# Reading the interface of a dUTPase minibinder

The binder covered a patch of deoxyuridine 5'-triphosphate nucleotidohydrolase (dUTPase) made of a short helix, the loop after it, and neighbouring strands and loops. This surface offered both nonpolar side chains and exposed backbone.

Target sequence: MKIKLEIKRLPHGANLPFPSYASEGAAGMDVVSAEDVILQPMQRYPVKTGFAVAIPNGYEIQVRARSGLALKHGIACPNAPGTIDSDYRGEVKILLINLGSEAFEIKRGDRIAQLILASVTQAVFCEVTDLDDTQRGHNGFGSTGI

Starting binder, 94 residues: GSMTQAERVERMRKLLKNVGKEFLKLGADKKDIDKFKKIAIEIVEAKSKKEEAKKMKELEKAAKKMIKNAKDPAGTKALVPIFLQILKAIVADK

Folding the sequences together gives this model.
């Protein structure tokens, strides 16, 4: 099932591809950098993507690191799984950190992360005086919750 | 996966050398850091997913102790999940 996602290109995102799925069954979209950045060891940087999105109500976008960057270069997303809420309209930025021992160069147009569109379930609380008795309780070691 | 097991272990050793220095700067105890590093290598070396899962739980316990004993517990706590992203990527390469 596909959900319509409005996307606005920013000036510095000119001529860059929008996020796209690498295959028909892919869970995430590849997103590219809109800038040249050199990440020094232990440096974090919010990499610009050159676009903004309007996420439909009831959905979020999750930001995940590319496994190839993590495996080969030690590049991670400090806030993974990052969340872009449905009311955010600012530029999508990908926060990266270099845990490797060498500087890592990001070039404009490089794939830097994956974006995953996910449904969001909101809870509605129903206050009760007692909860059902369980073996795990609130400690996870077999205590009862009542 | 794209690497041999020996390459995965070597990549993790290099990463742990760098990350271990950062834990030292945050005031983590060297004994706790060494235990954390040893378990991380054991996870990469594990031959089954059952062993990986068991060792991952051990790593979580070692991380909690390292965080508790560090001079900067908040900074130490923040670095652990970032390191775990790389560890998981290396493990998934198997």
């Amino acid at each position: 099932m596909k959900i319509k996602l409005e996307i606005k290109r920013l000036p510095h995102g000119a001529n860059l591809p929008f996020p796209s799925y690498a295959s028909e069954g892919a869970a995430g979209m590849d997103v590219v950098s809109a800038e040249d950045v050199i990440l020094q060891p232990m440096q974090r940087y919010p990499v610009k993507t050159g676009f903004a999105v309007a996420i439909p109500n009831g959905y979020e976008i999750q930001v995940r690191a590319r496994s190839g960057l993590a495996l080969k270069h030690g590049i991670a997303c400090p806030n993974a799984p990052g969340t872009i809420d449905s009311d955010y309209r600012g530029e999508v930025k990908i926060l990266l950190i270099n845990l490797g021992s060498e500087a890592f160069e990001i070039k404009r147009g490089d794939r830097i992360a994956q974006l995953i569109l996910a449904s969001v379930t909101q809870a509605v609380f129903c206050e009760v005086t007692d909860l059902d008795d369980t073996q795990r309780g609130h400690n996870g070691f077999g205590s009862t919750g009542i | 996966g794209s690497m041999t097991q020996a390459e995965r272990v070597e990549r993790m050793r290099k990463l742990l050398k760098n990350v271990g220095k950062e834990f030292l700067k945050l005031g983590a105890d060297k004994k706790d850091i060494d235990k954390f590093k040893k378990i991380a290598i054991e996870i990469v070396e594990a031959k089954s997913k059952k062993e990986e899962a068991k060792k991952m739980k051990e790593l979580e316990k070692a991380a909690k102790k390292m965080i508790k004993n560090a001079k900067d517990p908040a900074g130490t706590k923040a670095l652990v999940p970032i390191f775990l992203q790389i560890l998981k990527a290396i493990v998934a390469d198997k």

All structures and binding outcomes described here were computed, and none was measured.

Binder helix 1 reached from target L71 and K72 across to target L99 and M42, while helix 4 lay along the target stretch from A70 to P78. Each mutant was made from, and compared with, the working design, meaning the best binder up to that point. Mutations always refer to the binder.

## 1. I86L

After I86L, the binder was predicted to bind more loosely. In helix 4, I86 had rested against target A70, G74 and A76, but the mutant could not be placed reliably. Leucine is isoleucine's isomer, so side-chain shape probably mattered here.

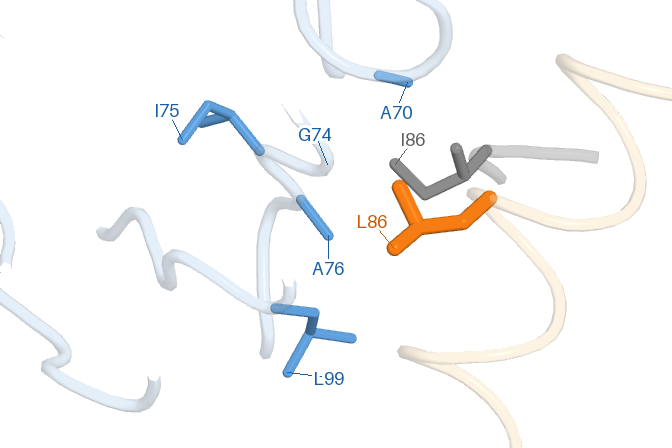
I86L near target A70, G74 and A76, with the old side chain gray, the new one orange and target residues blue. These views use one predicted model apiece and draw its polar contacts as dashes; the text follows the consensus of the predictions, so the two can differ.

## 2. Q85S

Introducing Q85S gave looser predicted binding. Binder Q85, in helix 4, had touched target A76 and C77 and hydrogen-bonded to the C77 backbone. No dependable complex emerged, but serine was plausibly too short to make that bond.

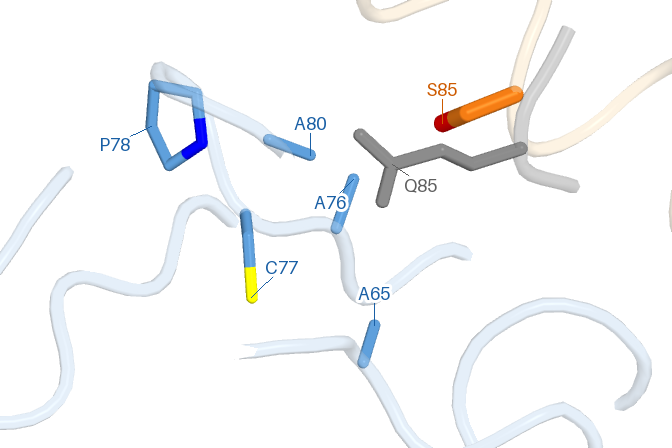
Q85S beside target A76, C77 and P78.

## 3. N18T/I86V

The N18T/I86V mutant was computed to bind more strongly and became the working design. In helix 1, N18 had hydrogen-bonded to the backbone of target L99 and G100 and touched S101. Threonine kept the G100 bond and packed against target M42, L99 and G100, as suits a side chain with both a hydroxyl and a methyl group. Binder V86 still met target A70 and G74 but lost A76. Neither mutation could be credited alone.

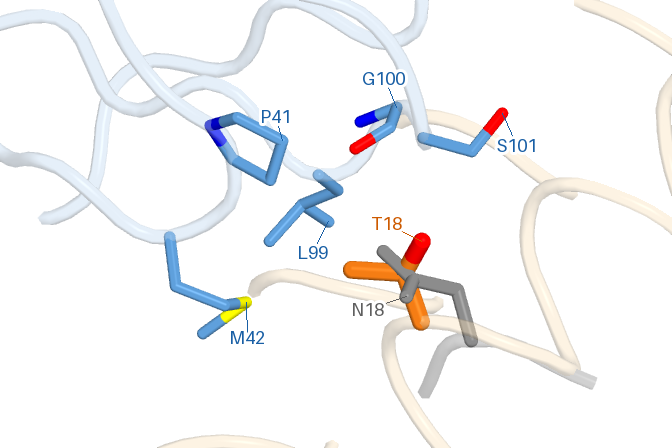
N18T beside target M42, L99 and G100.

## 4. R11Q/L15F/E22D

With R11Q/L15F/E22D in place, predicted binding fell sharply. Along helix 1, R11 had bonded to the backbone of target K72, L15 had met target L99, and E22 had met target M42. The mutant had no trustworthy placement. Phenylalanine's bulk or aspartate's shorter reach may have contributed.

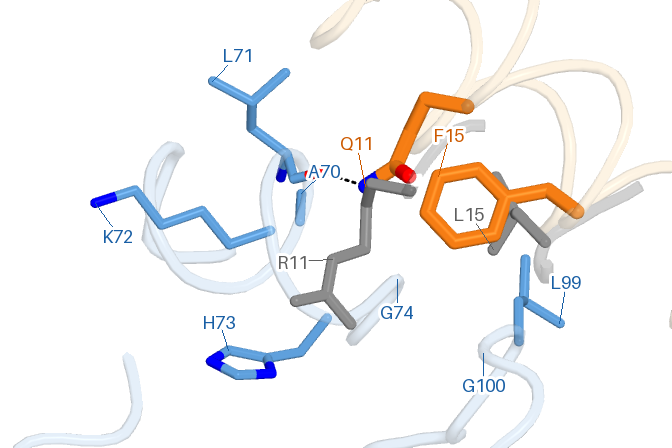
L15F and R11Q near target L71, K72 and L99.

## 5. R11L/T18F/Q85W

For R11L/T18F/Q85W, the prediction was greatly weakened binding. The original side chains had hydrogen-bonded to the target backbone at K72, G100 and C77, respectively. Largely nonpolar replacements would struggle to satisfy those groups, although no reliable structure was available to confirm this.

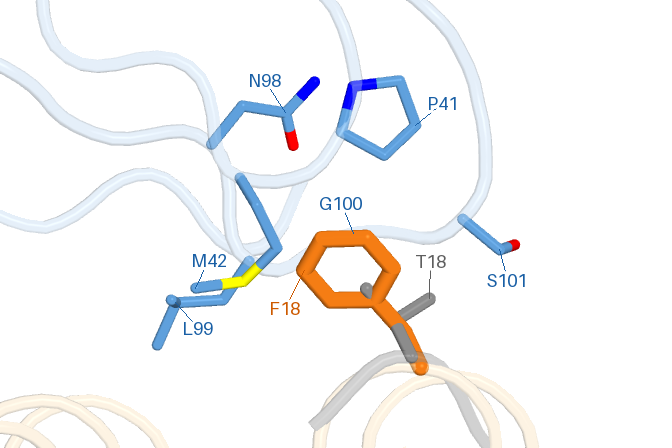
T18F, overlaid on the earlier design's pose, near target M42, L99 and G100.

## 6. A70S/Q85E

After A70S/Q85E, the binder was expected to hold more loosely. The binder's own position 70, in a loop, made no lasting target contact before or after. Binder E85 kept the modelled bond to target C77 and touched both A76 and C77, so the contacts did not explain the decline. Partly burying a charge was one possible cost.

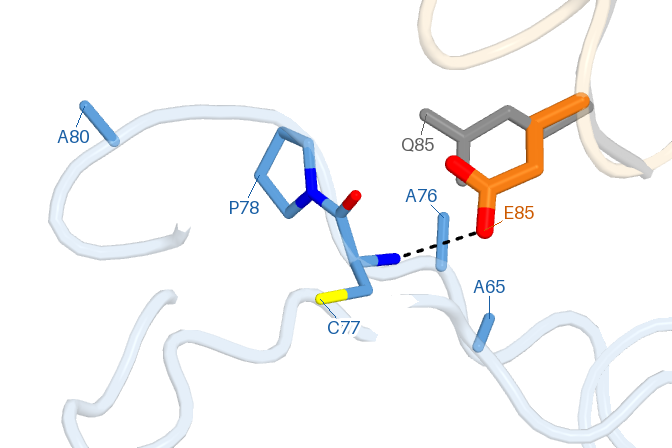
Q85E beside target A76 and C77.

## 7. L15Y/V19L

Introducing L15Y/V19L led to much looser predicted binding. Both helix 1 residues had leaned on target L99, and the mutant found no convincing position. Enlarging both neighbours may have crowded that leucine.

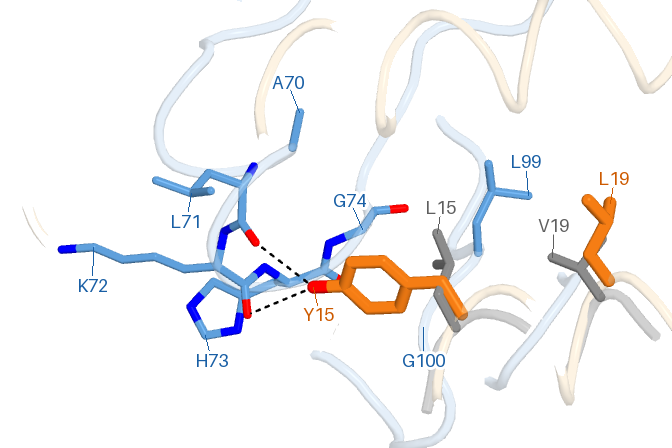
L15Y and V19L near target G74, L99 and G100.

## 8. M3G/E22D/A89R

The M3G/E22D/A89R mutant was computed to bind far less strongly than the working design. Binder M3, in the N-terminal loop, had covered target L71 and K72, E22 had met target M42, and A89 in helix 4 had sat against target A70 and L71. The new arrangement was uncertain. Glycine removed a side chain, aspartate shortened one, and arginine put bulk and charge at a nonpolar contact, so any of them could have hurt.

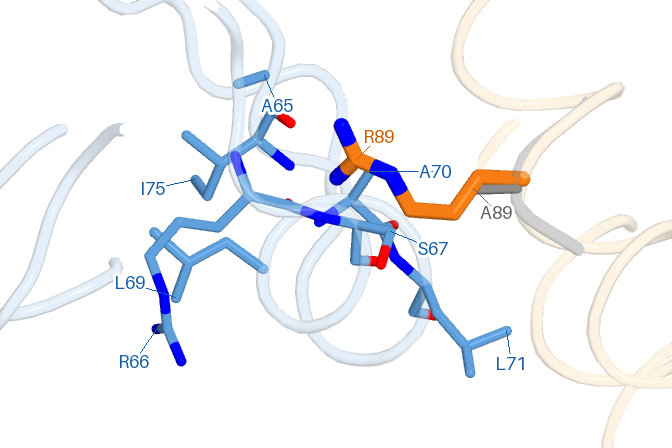
A89R, overlaid on the earlier design's pose, near target S67, A70 and L71.

## 9. V19F

With V19F in place, predicted binding dropped steeply. Binder V19 had packed against target L99, and the mutant could not be positioned with confidence. This single mutation suggested that there was little room for an aromatic ring between helix 1 and that leucine.

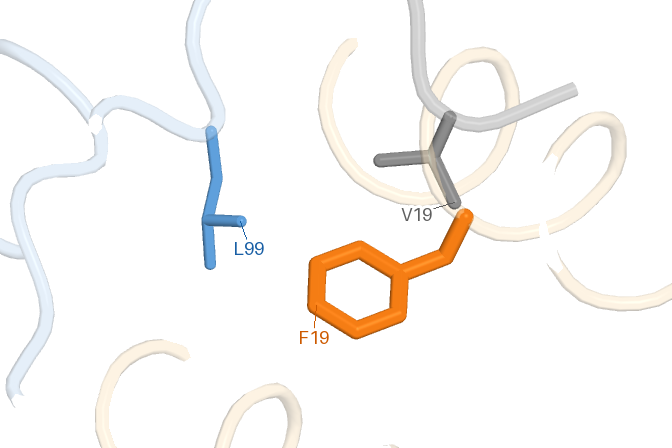
V19F beside target L99.

## 10. L15V

For L15V, the prediction was improved binding, and the mutation was carried forward. Leucine had pressed on target L99, whereas valine only grazed it, and binder V86 lost its contact with target A70. The contacts therefore did not explain the gain. A smaller side chain may have let helix 1 settle more comfortably, which would fit the poor results of mutants carrying phenylalanine or tyrosine here.

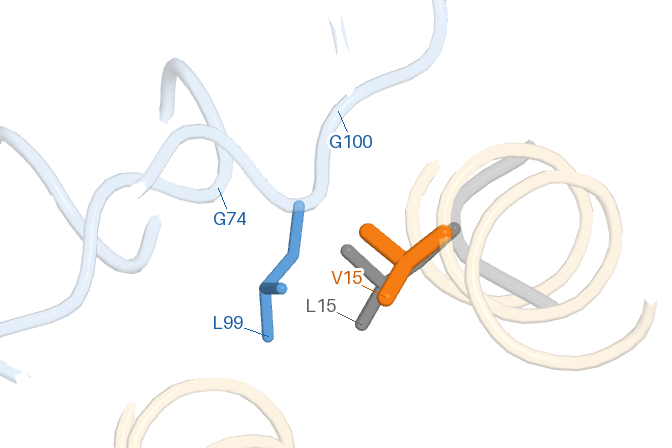
L15V near target G74, L99 and G100.

## 11. R11Q/E22H/G75K

After R11Q/E22H/G75K, the binder was predicted to bind more tightly, and it became the working design. Binder Q11 gave up arginine's packing on target K72 but hydrogen-bonded to the backbone of both L71 and K72. Binder H22 kept the contact with target M42, now joined by binder L79.

Binder position 75 had no persistent target contact either way, though replacing glycine may have steadied helix 4. The contributions could not be separated. R11Q had also appeared in mutant 4, a reminder that a combined result says little about each member.

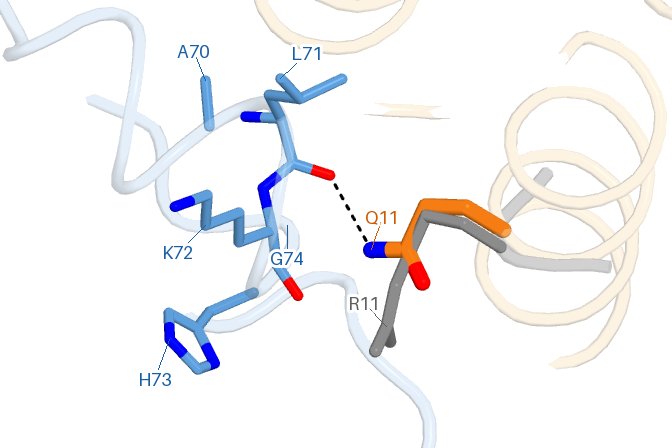
R11Q beside target L71 and K72.

## 12. K14F/H22Y/V86W

Introducing K14F/H22Y/V86W produced far looser predicted binding. In helix 1, K14 had only brushed target S101 and H22 had met target M42, while V86 in helix 4 had rested on target G74. No credible pose resulted. Packing against glycine means lying close to backbone, which probably left little space for tryptophan, though the other rings may also have interfered.

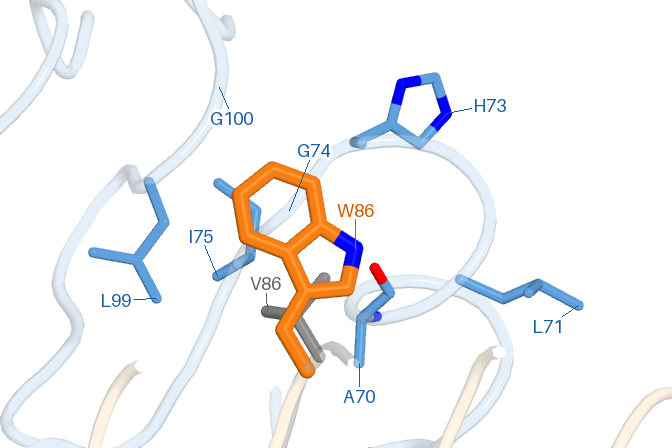
V86W near target A70, G74 and L99.

## 13. M3F/Q85W/A89Y

The M3F/Q85W/A89Y mutant was computed to bind much less strongly. Binder F3 still covered target L71 and K72. Binder W85 spread over target A65, A70, A76 and C77 but lost the C77 hydrogen bond, and Y89 touched target S67 and A70, leaving L71.

Elsewhere, binder V15 and V86 gained packing, but Q11 lost its backbone bonds and I82 parted from target P78. The added nonpolar contact apparently did not repay what the large rings disturbed.

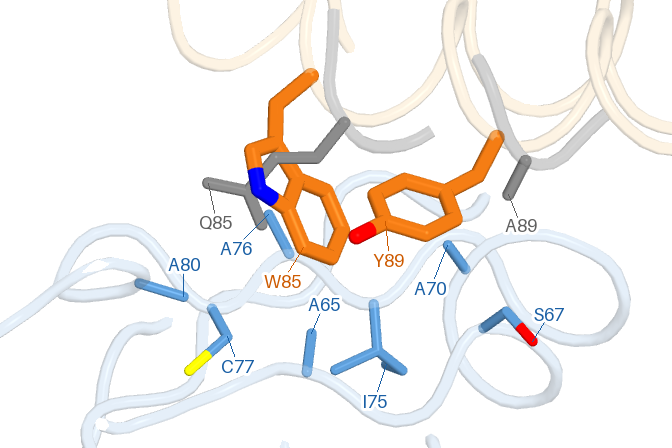
Q85W and A89Y near target S67, A70, A76 and C77.

## 14. S2I/Q11K/V15T

With S2I/Q11K/V15T in place, predicted binding fell. In the binder's N-terminal loop, I2 packed against target L71 and K72, which serine had scarcely reached, and binder T15 and V86 settled against target L99. However, K11 kept only the backbone bond to target K72. Losing the bond to target L71, or placing a charge near the target lysine, may have outweighed the new packing.

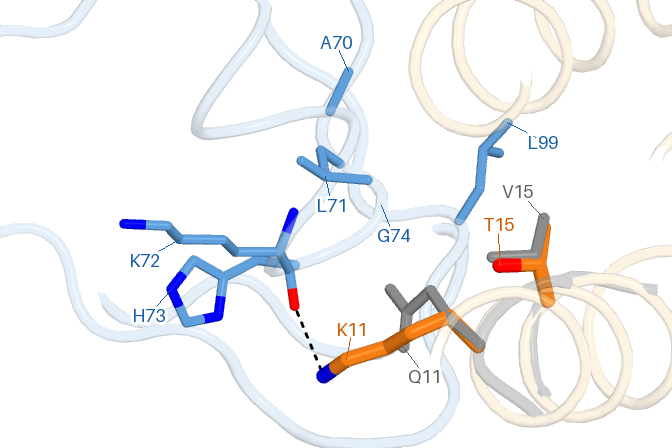
Q11K and V15T near target L71, K72 and L99.

## 15. Q85I/I90T

For Q85I/I90T, the prediction was weakened binding. Binder I85 still touched target A76, but its side chain could not hydrogen-bond to C77. Further along helix 4, T90 stayed on target L71 with a smaller, more polar surface. Binder V15 gained packing on target L99, while Q11 lost its bond to target L71. Either mutation could have been costly.

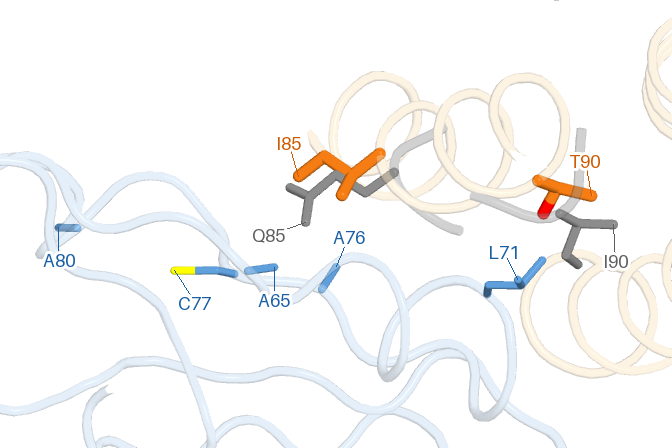
Q85I and I90T near target L71, A76 and C77.

## 16. V86L/I90V

After V86L/I90V, the binder was expected to bind more loosely. Binder L86 reached target L99 as well as G74, and V90 remained on target L71. Binder Q11 and V15 gained packing, but Q11 lost its bond to target K72, M3 left that same residue, and A89 left target A70. Together with mutant 1, this suggested that leucine fitted position 86 poorly, although I90V may have shared the cost.

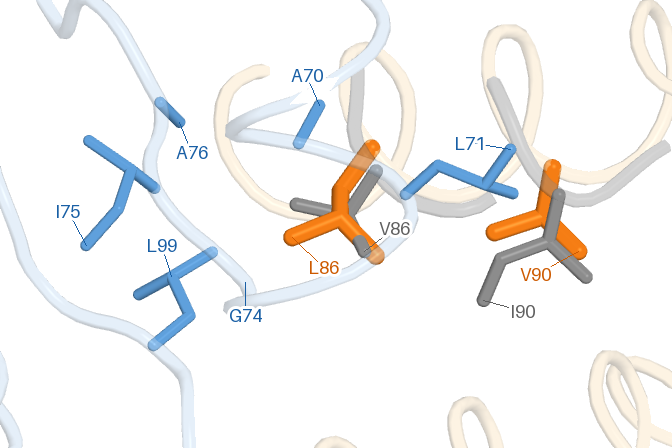
V86L and I90V near target L71, G74 and L99.

## 17. D93L

Introducing D93L gave much looser predicted binding. At the end of helix 4, both aspartate and leucine touched target L71. However, binder A89 lost target A70 and L71, and binder M3 lost target K72. A seemingly good nonpolar match may thus have shifted the neighbouring packing.

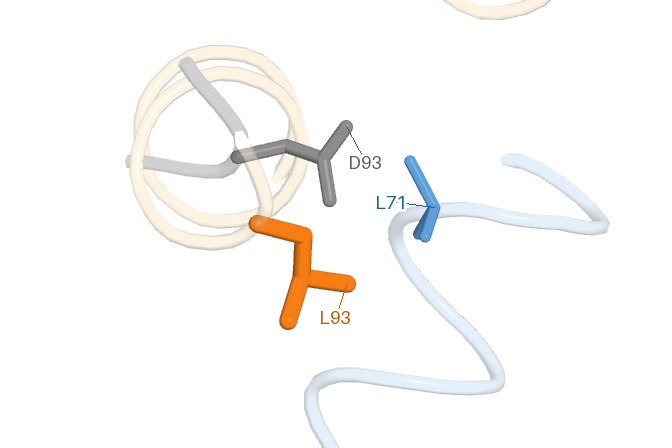
D93L beside target L71.

## The resulting design and the target's preferences

The best design was mutant 11, which carried R11Q/L15V/N18T/E22H/G75K/I86V. It was predicted to bind far better than the start, and its interface was modelled with confidence.

Final sequence: GSMTQAERVEQMRKVLKTVGKHFLKLGADKKDIDKFKKIAIEIVEAKSKKEEAKKMKELEKAAKKMIKNAKDPAKTKALVPIFLQVLKAIVADK

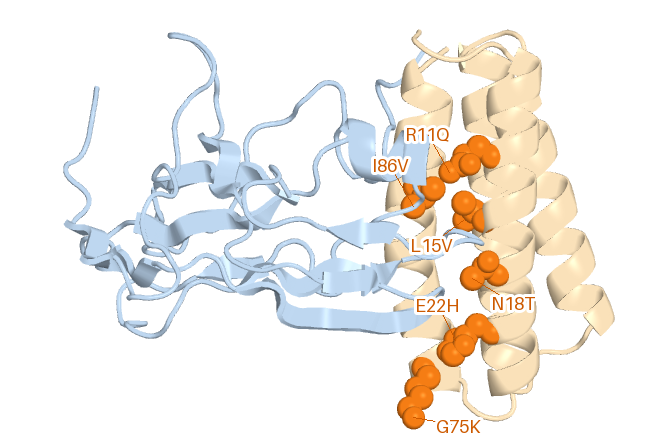
The whole final complex, with the target pale blue, the binder pale orange and side chains that differ from the start as orange spheres.

The predictions favoured neutral polar side chains that could hydrogen-bond to the target backbone: binder Q11 to target L71 and K72, T18 to target G100, and Q85 to target C77.

Between these anchors they favoured compact nonpolar residues, with valine at binder positions 15 and 19 near target L99, valine at 86 over target G74, and alanine at 89 against target A70 and L71. Around them, binder M3, I90 and D93 covered target L71, H22 and L79 met target M42, and I82 bridged target P78 and L99.

The predictions argued against phenylalanine at binder position 19, leucine at 86 or 93, and replacing Q85. Bulky residues at 15, 18, 86 and 89 also fared poorly, though they were tried only in combination. Overall, the modelled surface favoured close fit and intact backbone hydrogen bonds over added hydrophobic bulk.